Student: What surface does this minibinder cover? Its target is the addiction module toxin RelE from an unclassified Methanosphaera.

The target sequence is: MYRTTFKEGFLEDTKKIKDKKSQENLKKKIEEIATILEFSPNHFKPLKKPLQGYSRVHVNDSFVLIFRVYSDDKTVDFVKYAHHDEAY

The 90-residue starting design is: QKIEGLSSKERKFIREVLELLGELQDKLSEKESAELFKLAVEFLKVAMAKGGPKKKSIQKILDKIKKFLKENKQEKFLKKLEKIEKKFNQ

Predicted starting complex, target first:
Amino acid sequence: MYRTTFKEGFLEDTKKIKDKKSQENLKKKIEEIATILEFSPNHFKPLKKPLQGYSRVHVNDSFVLIFRVYSDDKTVDFVKYAHHDEAY
Amino acid sequence: QKIEGLSSKERKFIREVLELLGELQDKLSEKESAELFKLAVEFLKVAMAKGGPKKKSIQKILDKIKKFLKENKQEKFLKKLEKIEKKFNQ
Repeated sequence: MYRTTFKEGFLEDTKKIKDKKSQENLKKKIEEIATILEFSPNHFKPLKKPLQGYSRVHVNDSFVLIFRVYSDDKTVDFVKYAHHDEAY
Repeated sequence: QKIEGLSSKERKFIREVLELLGELQDKLSEKESAELFKLAVEFLKVAMAKGGPKKKSIQKILDKIKKFLKENKQEKFLKKLEKIEKKFNQ
């Protein structure tokens, strides 16, 4: 499984999550992403401007997880968790 | 770090399937990409099961992925998946 790192802004985003189930789903999704990357570092398509070089995955119907893959270091850096209307 | 319970052949199979599904992401809507991600996760859980991948469980998840590819008119990706499957079964 890839090593996971978290930007300060991401940690602030997670503090806003009200319920335990949503926190557990986010943790599960992070682990799933990190495990997929172990086999397939290019699995997630990089976004275009303004988030060039980042990737996006839906956590649920309304929220997205923004991250960046550093395959040389086997690290995935999570930068944002936000409602898809506010993801930028 | 390493997936210790998997053979080289099994690791190559998992990588090839996941790489194929990753290539498809560019061609899908957000809703379709979310469904494909769920299939990729299910495949990985089955392929990494304790005691190694079970043939019936692998076939079931590959059939789900094949159905998804057919429903989304991805014939080229379907043929590629079938080639990967044949190589794994040799």

Tutor: It covers a target helix bearing I36 and F39, the following loop with S40 and H43, and a strand carrying H58. Every structure and binding outcome here is computed, not measured. Each variant is compared with the baseline, the best design so far.

Student: What does L to I at position 21, in the binder's first helix, do?

Tutor: It is predicted to impair binding, so leucine stays. L21 only grazes target H43, whereas isoleucine rests against it. That closer contact doesn't explain the loss, though a beta-branched side chain may suit the helix less well.

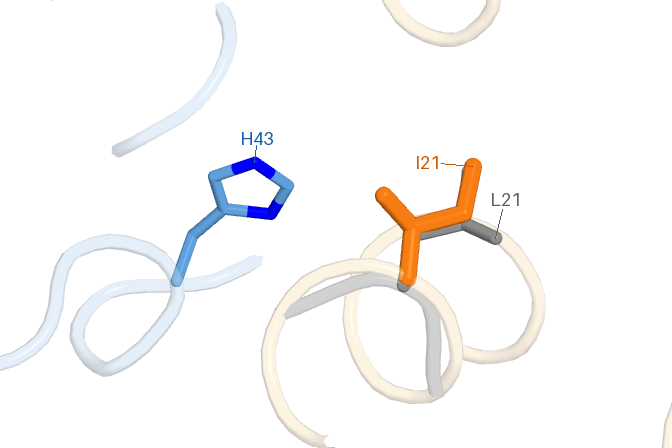
L to I at position 21 beside target H43, with the old side chain gray, the new one orange and the target blue. Here and below, any dashes link polar atoms that lie close in one sampled model; the discussion ignores those that don't recur across predictions.

Student: And L to A at position 78, in the fourth helix?

Tutor: This variant comes out ahead in the prediction and becomes the baseline. Neither residue keeps contact with the target, but binder Q25 gains a hydrogen bond to the backbone of target H43. The smaller side chain may let the binder's helices settle differently.

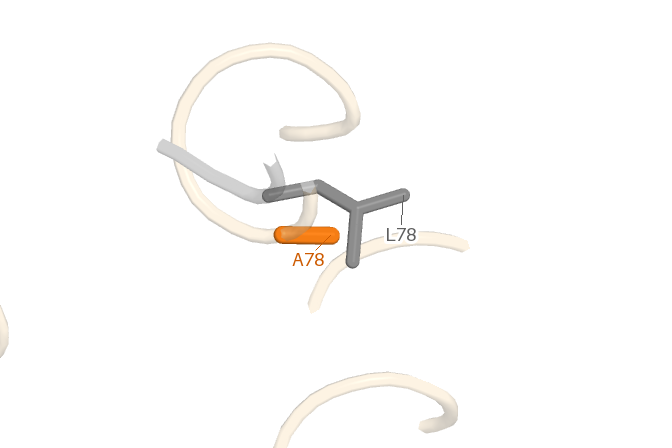
L to A at position 78, with no target residue close enough to draw.

Student: What about L to I at position 6, L to Q at 18 and E to A at 19?

Tutor: Predicted binding is greatly reduced, and none is kept. In the baseline, loop residue L6 lies against target F39, while first-helix E19 brushes target S40. Binder L18 covers target I36 and F39 and has a backbone hydrogen bond with H43. The variant cannot be placed reliably. Polar glutamine plausibly suits that greasy patch poorly, but its effect isn't isolated.

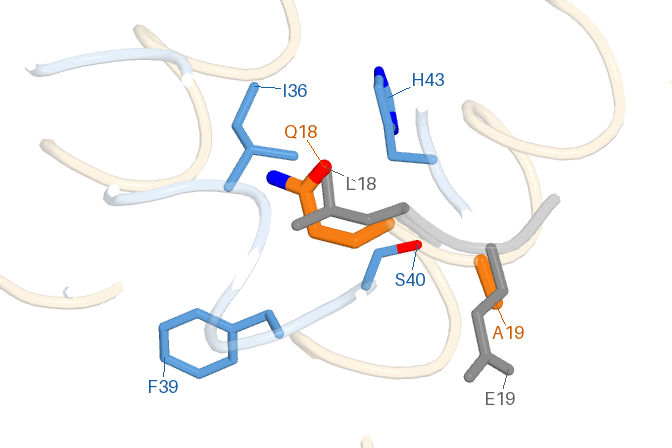
L to Q at position 18 and E to A at 19, with target I36, F39, S40 and H43.

Student: How do R to F at position 11 and L to H at 18 fare?

Tutor: They score far below the baseline, which stands. First-helix R11 only skims target F39, while L18 makes substantial nonpolar contact. With no dependable model of the new complex, I can only infer that the more polar histidine is a poor replacement.

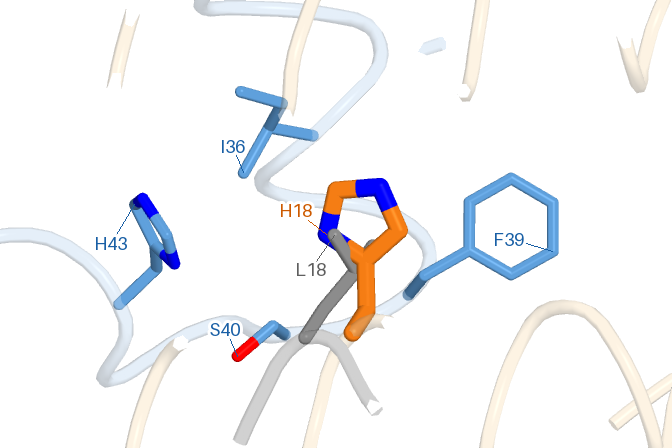
L to H at position 18, with target I36, F39, S40 and H43.

Student: Suppose we take R to Q at position 15 with L to F at 44?

Tutor: The pair badly underperforms in silico and is dropped. Binder R15 has marginal contact with target F39, whereas L44, on the second helix, nestles against target I36 and F39. No convincing bound arrangement emerges. A phenyl ring may be too bulky there, although position 15 could contribute.

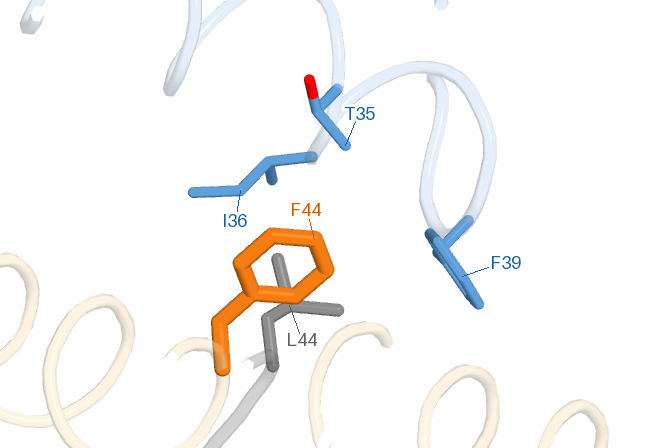
L to F at position 44, with target T35, I36 and F39.

Student: What follows from G to F at position 5, E to Q at 10 and E to K at 71?

Tutor: Predicted binding is essentially unchanged, so the baseline stays. These positions sit in a loop, the first helix and the third helix, respectively, and none engages the target steadily before or after. Binder E30 stops packing against target H58, at no evident cost.

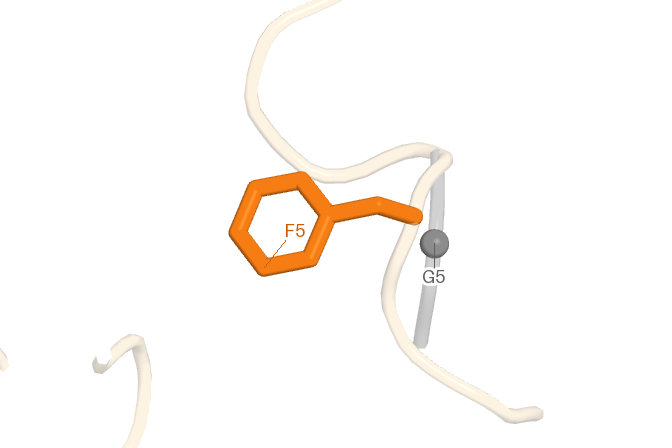
G to F at position 5, with no target residue near enough to show.

Student: And I to V at position 14, E to Q at 19 and E to Q at 30?

Tutor: That combination comes out far behind in the prediction and is discarded. First-helix position 14 still meets target F39, and 19 still brushes S40. On the second helix, Q30 keeps glutamate's hydrogen bond and packing with target H58 but loses the salt bridge to R56. Binder L18 also slips off target I36. Either loss could matter, and the substitutions can't be separated.

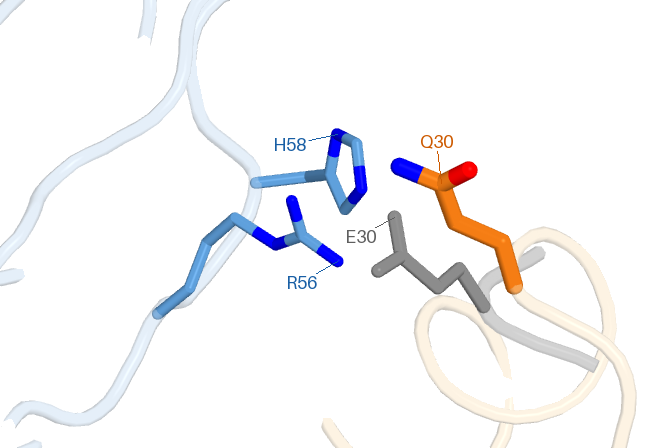
E to Q at position 30, with target R56 and H58.

Student: What about R to L at position 11, G to K at 22 and F to Y at 37?

Tutor: They are predicted to impair binding severely, so none carries forward. Binder R11 and G22 make glancing contact with target F39 and H43, respectively. Second-helix F37 sits among target K29, I33, I36 and F44. Burying a tyrosine hydroxyl in that largely nonpolar pocket could be costly, as could fitting lysine where glycine sits, but there is no trustworthy complex to inspect.

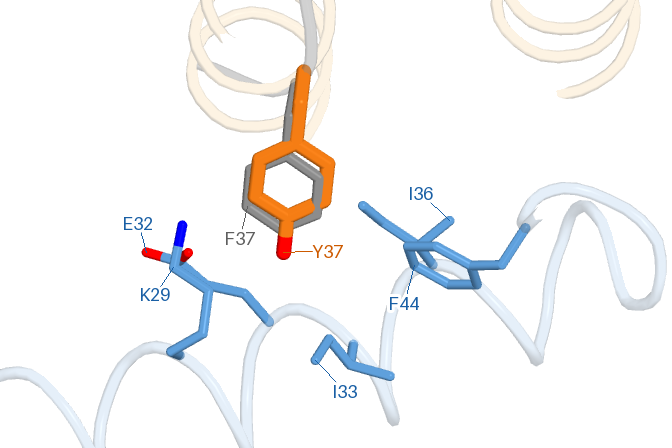
F to Y at position 37, with target K29, E32, I33, I36 and F44.

Student: How about A to M at position 34 and M to L at 48, both in the second helix?

Tutor: Predicted binding is improved, and both join the baseline. Methionine reaches target H58, where alanine has no lasting contact. L48 gives up target T35 but holds F39, and binder R11 now leans on F39 too. The added packing may explain the gain, though neither substitution earns credit alone.

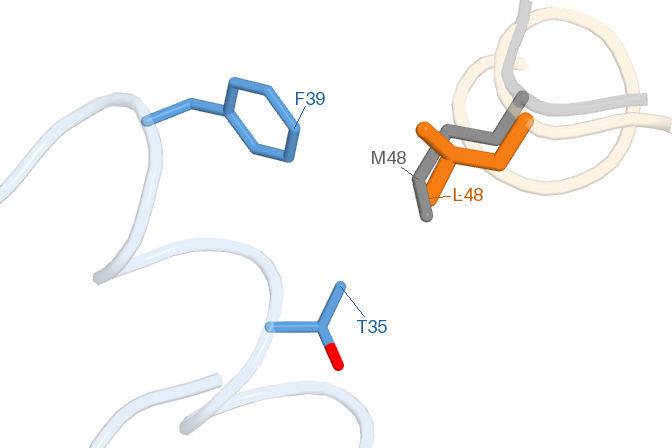
M to L at position 48, with target T35 and F39.

Student: What happens with I to V at position 14 plus L to F at 44?

Tutor: The variant scores far below the baseline and is set aside. Both original residues press against target F39, with L44 also meeting I36, and the altered binder has no reliable placement. Each substitution has now appeared in two heavy losses, never alone, suggesting that this patch is sensitive to side-chain size.

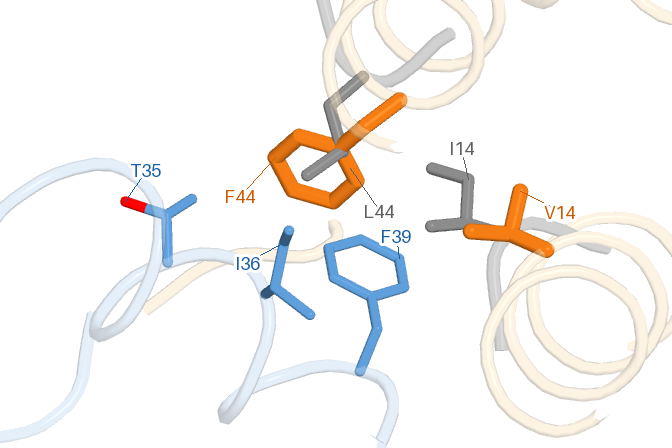
L to F at position 44 and I to V at 14, with target T35, I36 and F39.

Student: And R to K at position 15 with E to D at 19?

Tutor: This pair outperforms the baseline in silico and replaces it. Two faint contacts firm up: K15 lies against target F39, and D19 hydrogen-bonds to target S40. Binder L18 also gains packing with S40, and binder Q25 with target K45. Both charges are preserved, so the shorter side chains may simply fit better.

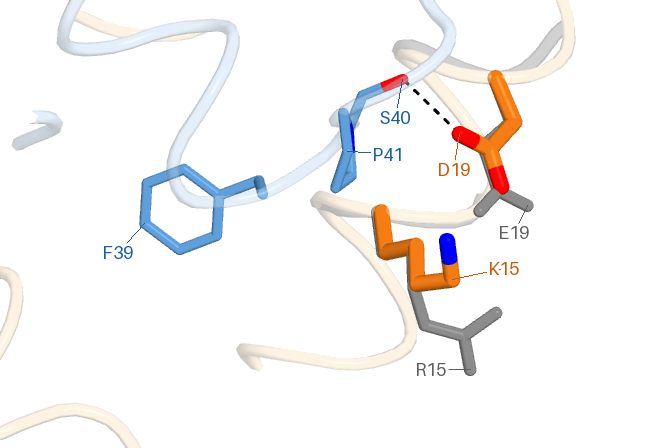
E to D at position 19 and R to K at 15, with target F39, S40 and P41.

Student: What do Q to D at position 25, A to N at 40 and A to M at 47 do?

Tutor: Together they are predicted to improve binding, and all are carried forward. First-helix position 25 loses its hydrogen bonds to the target backbone at H43 and K45, along with its packing on that lysine. On the second helix, binder N40 gains a hydrogen bond to target H43, while 47 remains without steady contact. Binder L18 leaves target F39, and E30 loses its hydrogen bond to target H58. N40 may compensate, but the contacts don't fully explain the gain.

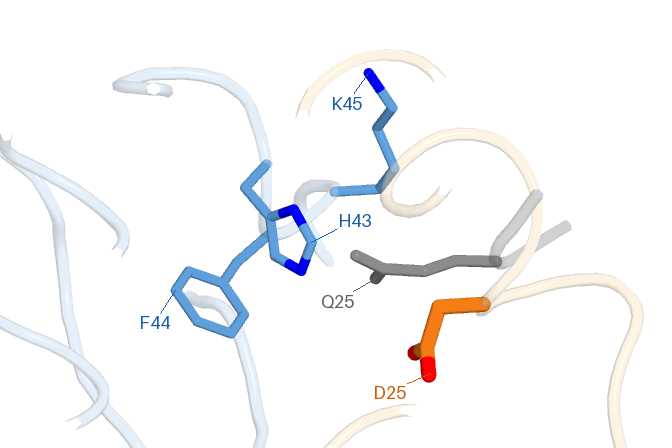
Q to D at position 25, with target H43, F44 and K45.

Student: What about E to D at position 30 alone?

Tutor: It scores about level with the baseline, so glutamate stays. E30 by now only rests against target H58, without the R56 salt bridge, so that bridge seems dispensable here. Aspartate keeps the packing and adds a hydrogen bond to H58, with no clear benefit.

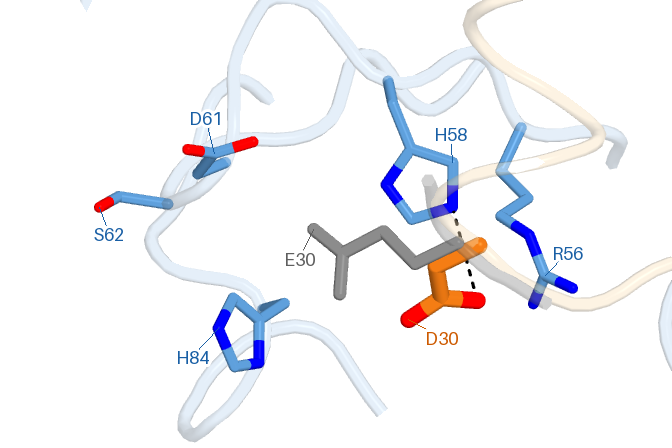
E to D at position 30, with target R56, H58, D61, S62 and H84.

Student: How does L to K at position 18 with E to V at 23 fare?

Tutor: Predicted binding is sharply reduced, and the baseline holds. L18 lies against target I36 and S40, while first-helix E23 scarcely reaches target K45. The variant's bound position is too uncertain to describe. A charge beside nonpolar I36 is the likelier problem, though valine could also unsettle the helix.

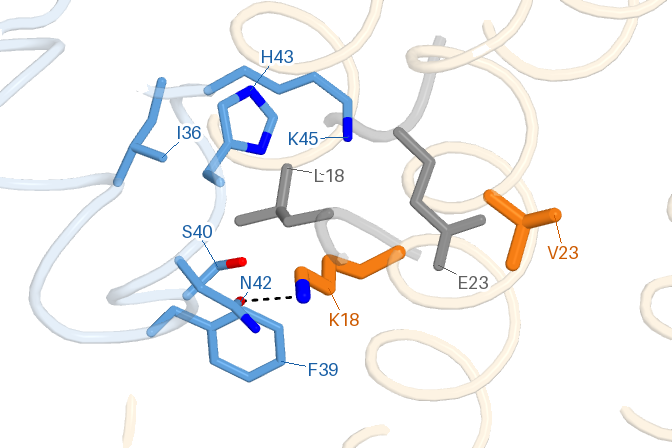
L to K at position 18 and E to V at 23, with target I36, F39, S40, H43 and K45.

Student: And L to N at position 18 by itself?

Tutor: It comes out behind in the prediction, so leucine remains. Asparagine retains the backbone hydrogen bond with target H43 but loses the packing against I36 and S40. Binder N40 also loses its bond to H43, and binder L44 pulls away from target T35 and F39. This isolates position 18 and, consistent with glutamine, histidine and lysine, suggests that it needs nonpolar bulk.

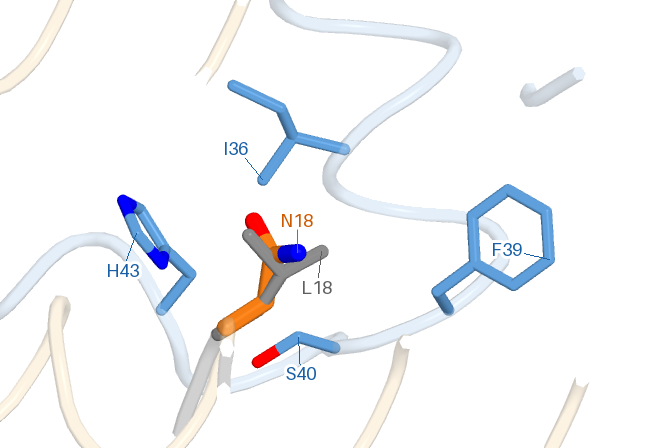
L to N at position 18, with target I36, F39, S40 and H43.

Student: What about I to H at position 3 and M to Q at 34?

Tutor: Predicted binding is about the same, and neither is adopted. In the opening loop, histidine keeps contact with target F39 and trades packing against E38 for a hydrogen bond. Q34 holds target H58 but loses N60, while binder E30 regains its hydrogen bond to H58. These exchanges may roughly cancel.

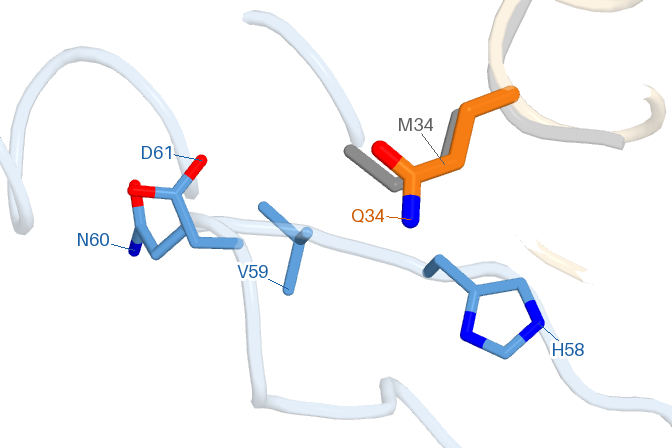
M to Q at position 34, with target H58, V59, N60 and D61.

Student: Which design is best overall?

Tutor: It is the baseline carrying K15, D19, D25, M34, N40, M47, L48 and A78. It scores far above the starting design, and its interface is predicted with confidence.

Its sequence is: QKIEGLSSKERKFIKEVLDLLGELDDKLSEKESMELFKLNVEFLKVMLAKGGPKKKSIQKILDKIKKFLKENKQEKFAKKLEKIEKKFNQ

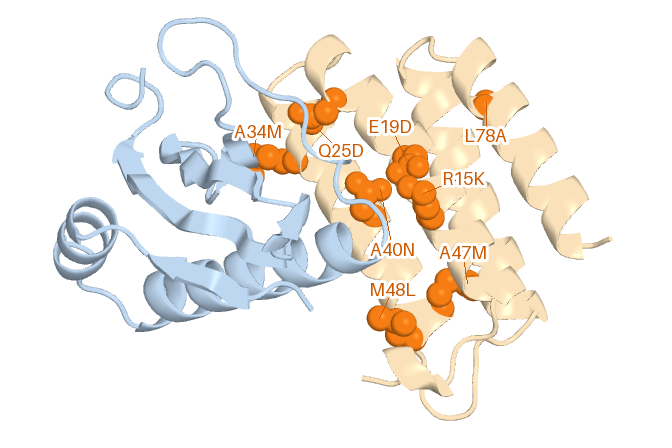
The final complex, with the target pale blue, the binder pale orange and side chains that differ from the start as orange spheres.

Student: So what does this target want from a binder?

Tutor: The predictions favor closely fitted nonpolar side chains over the target helix. Binder I3, L6, I14, K15, L44 and L48 surround target F39, L18 and L44 cover target I36, and F37 fills the pocket by target I33 and F44. Around that core, they favor designs with short polar groups, D19 for target S40 and N40 for target H43. Near target H58 there is latitude: binder position 30 accepts either acid, and 34 methionine or glutamine. Away from the interface, alanine is preferred to leucine at 78.

The clearest things to avoid are a polar residue at 18 and isoleucine at 21. Phenylalanine at 44, valine at 14, tyrosine at 37 and glutamine at 30 also look risky, though that evidence comes only from combined substitutions.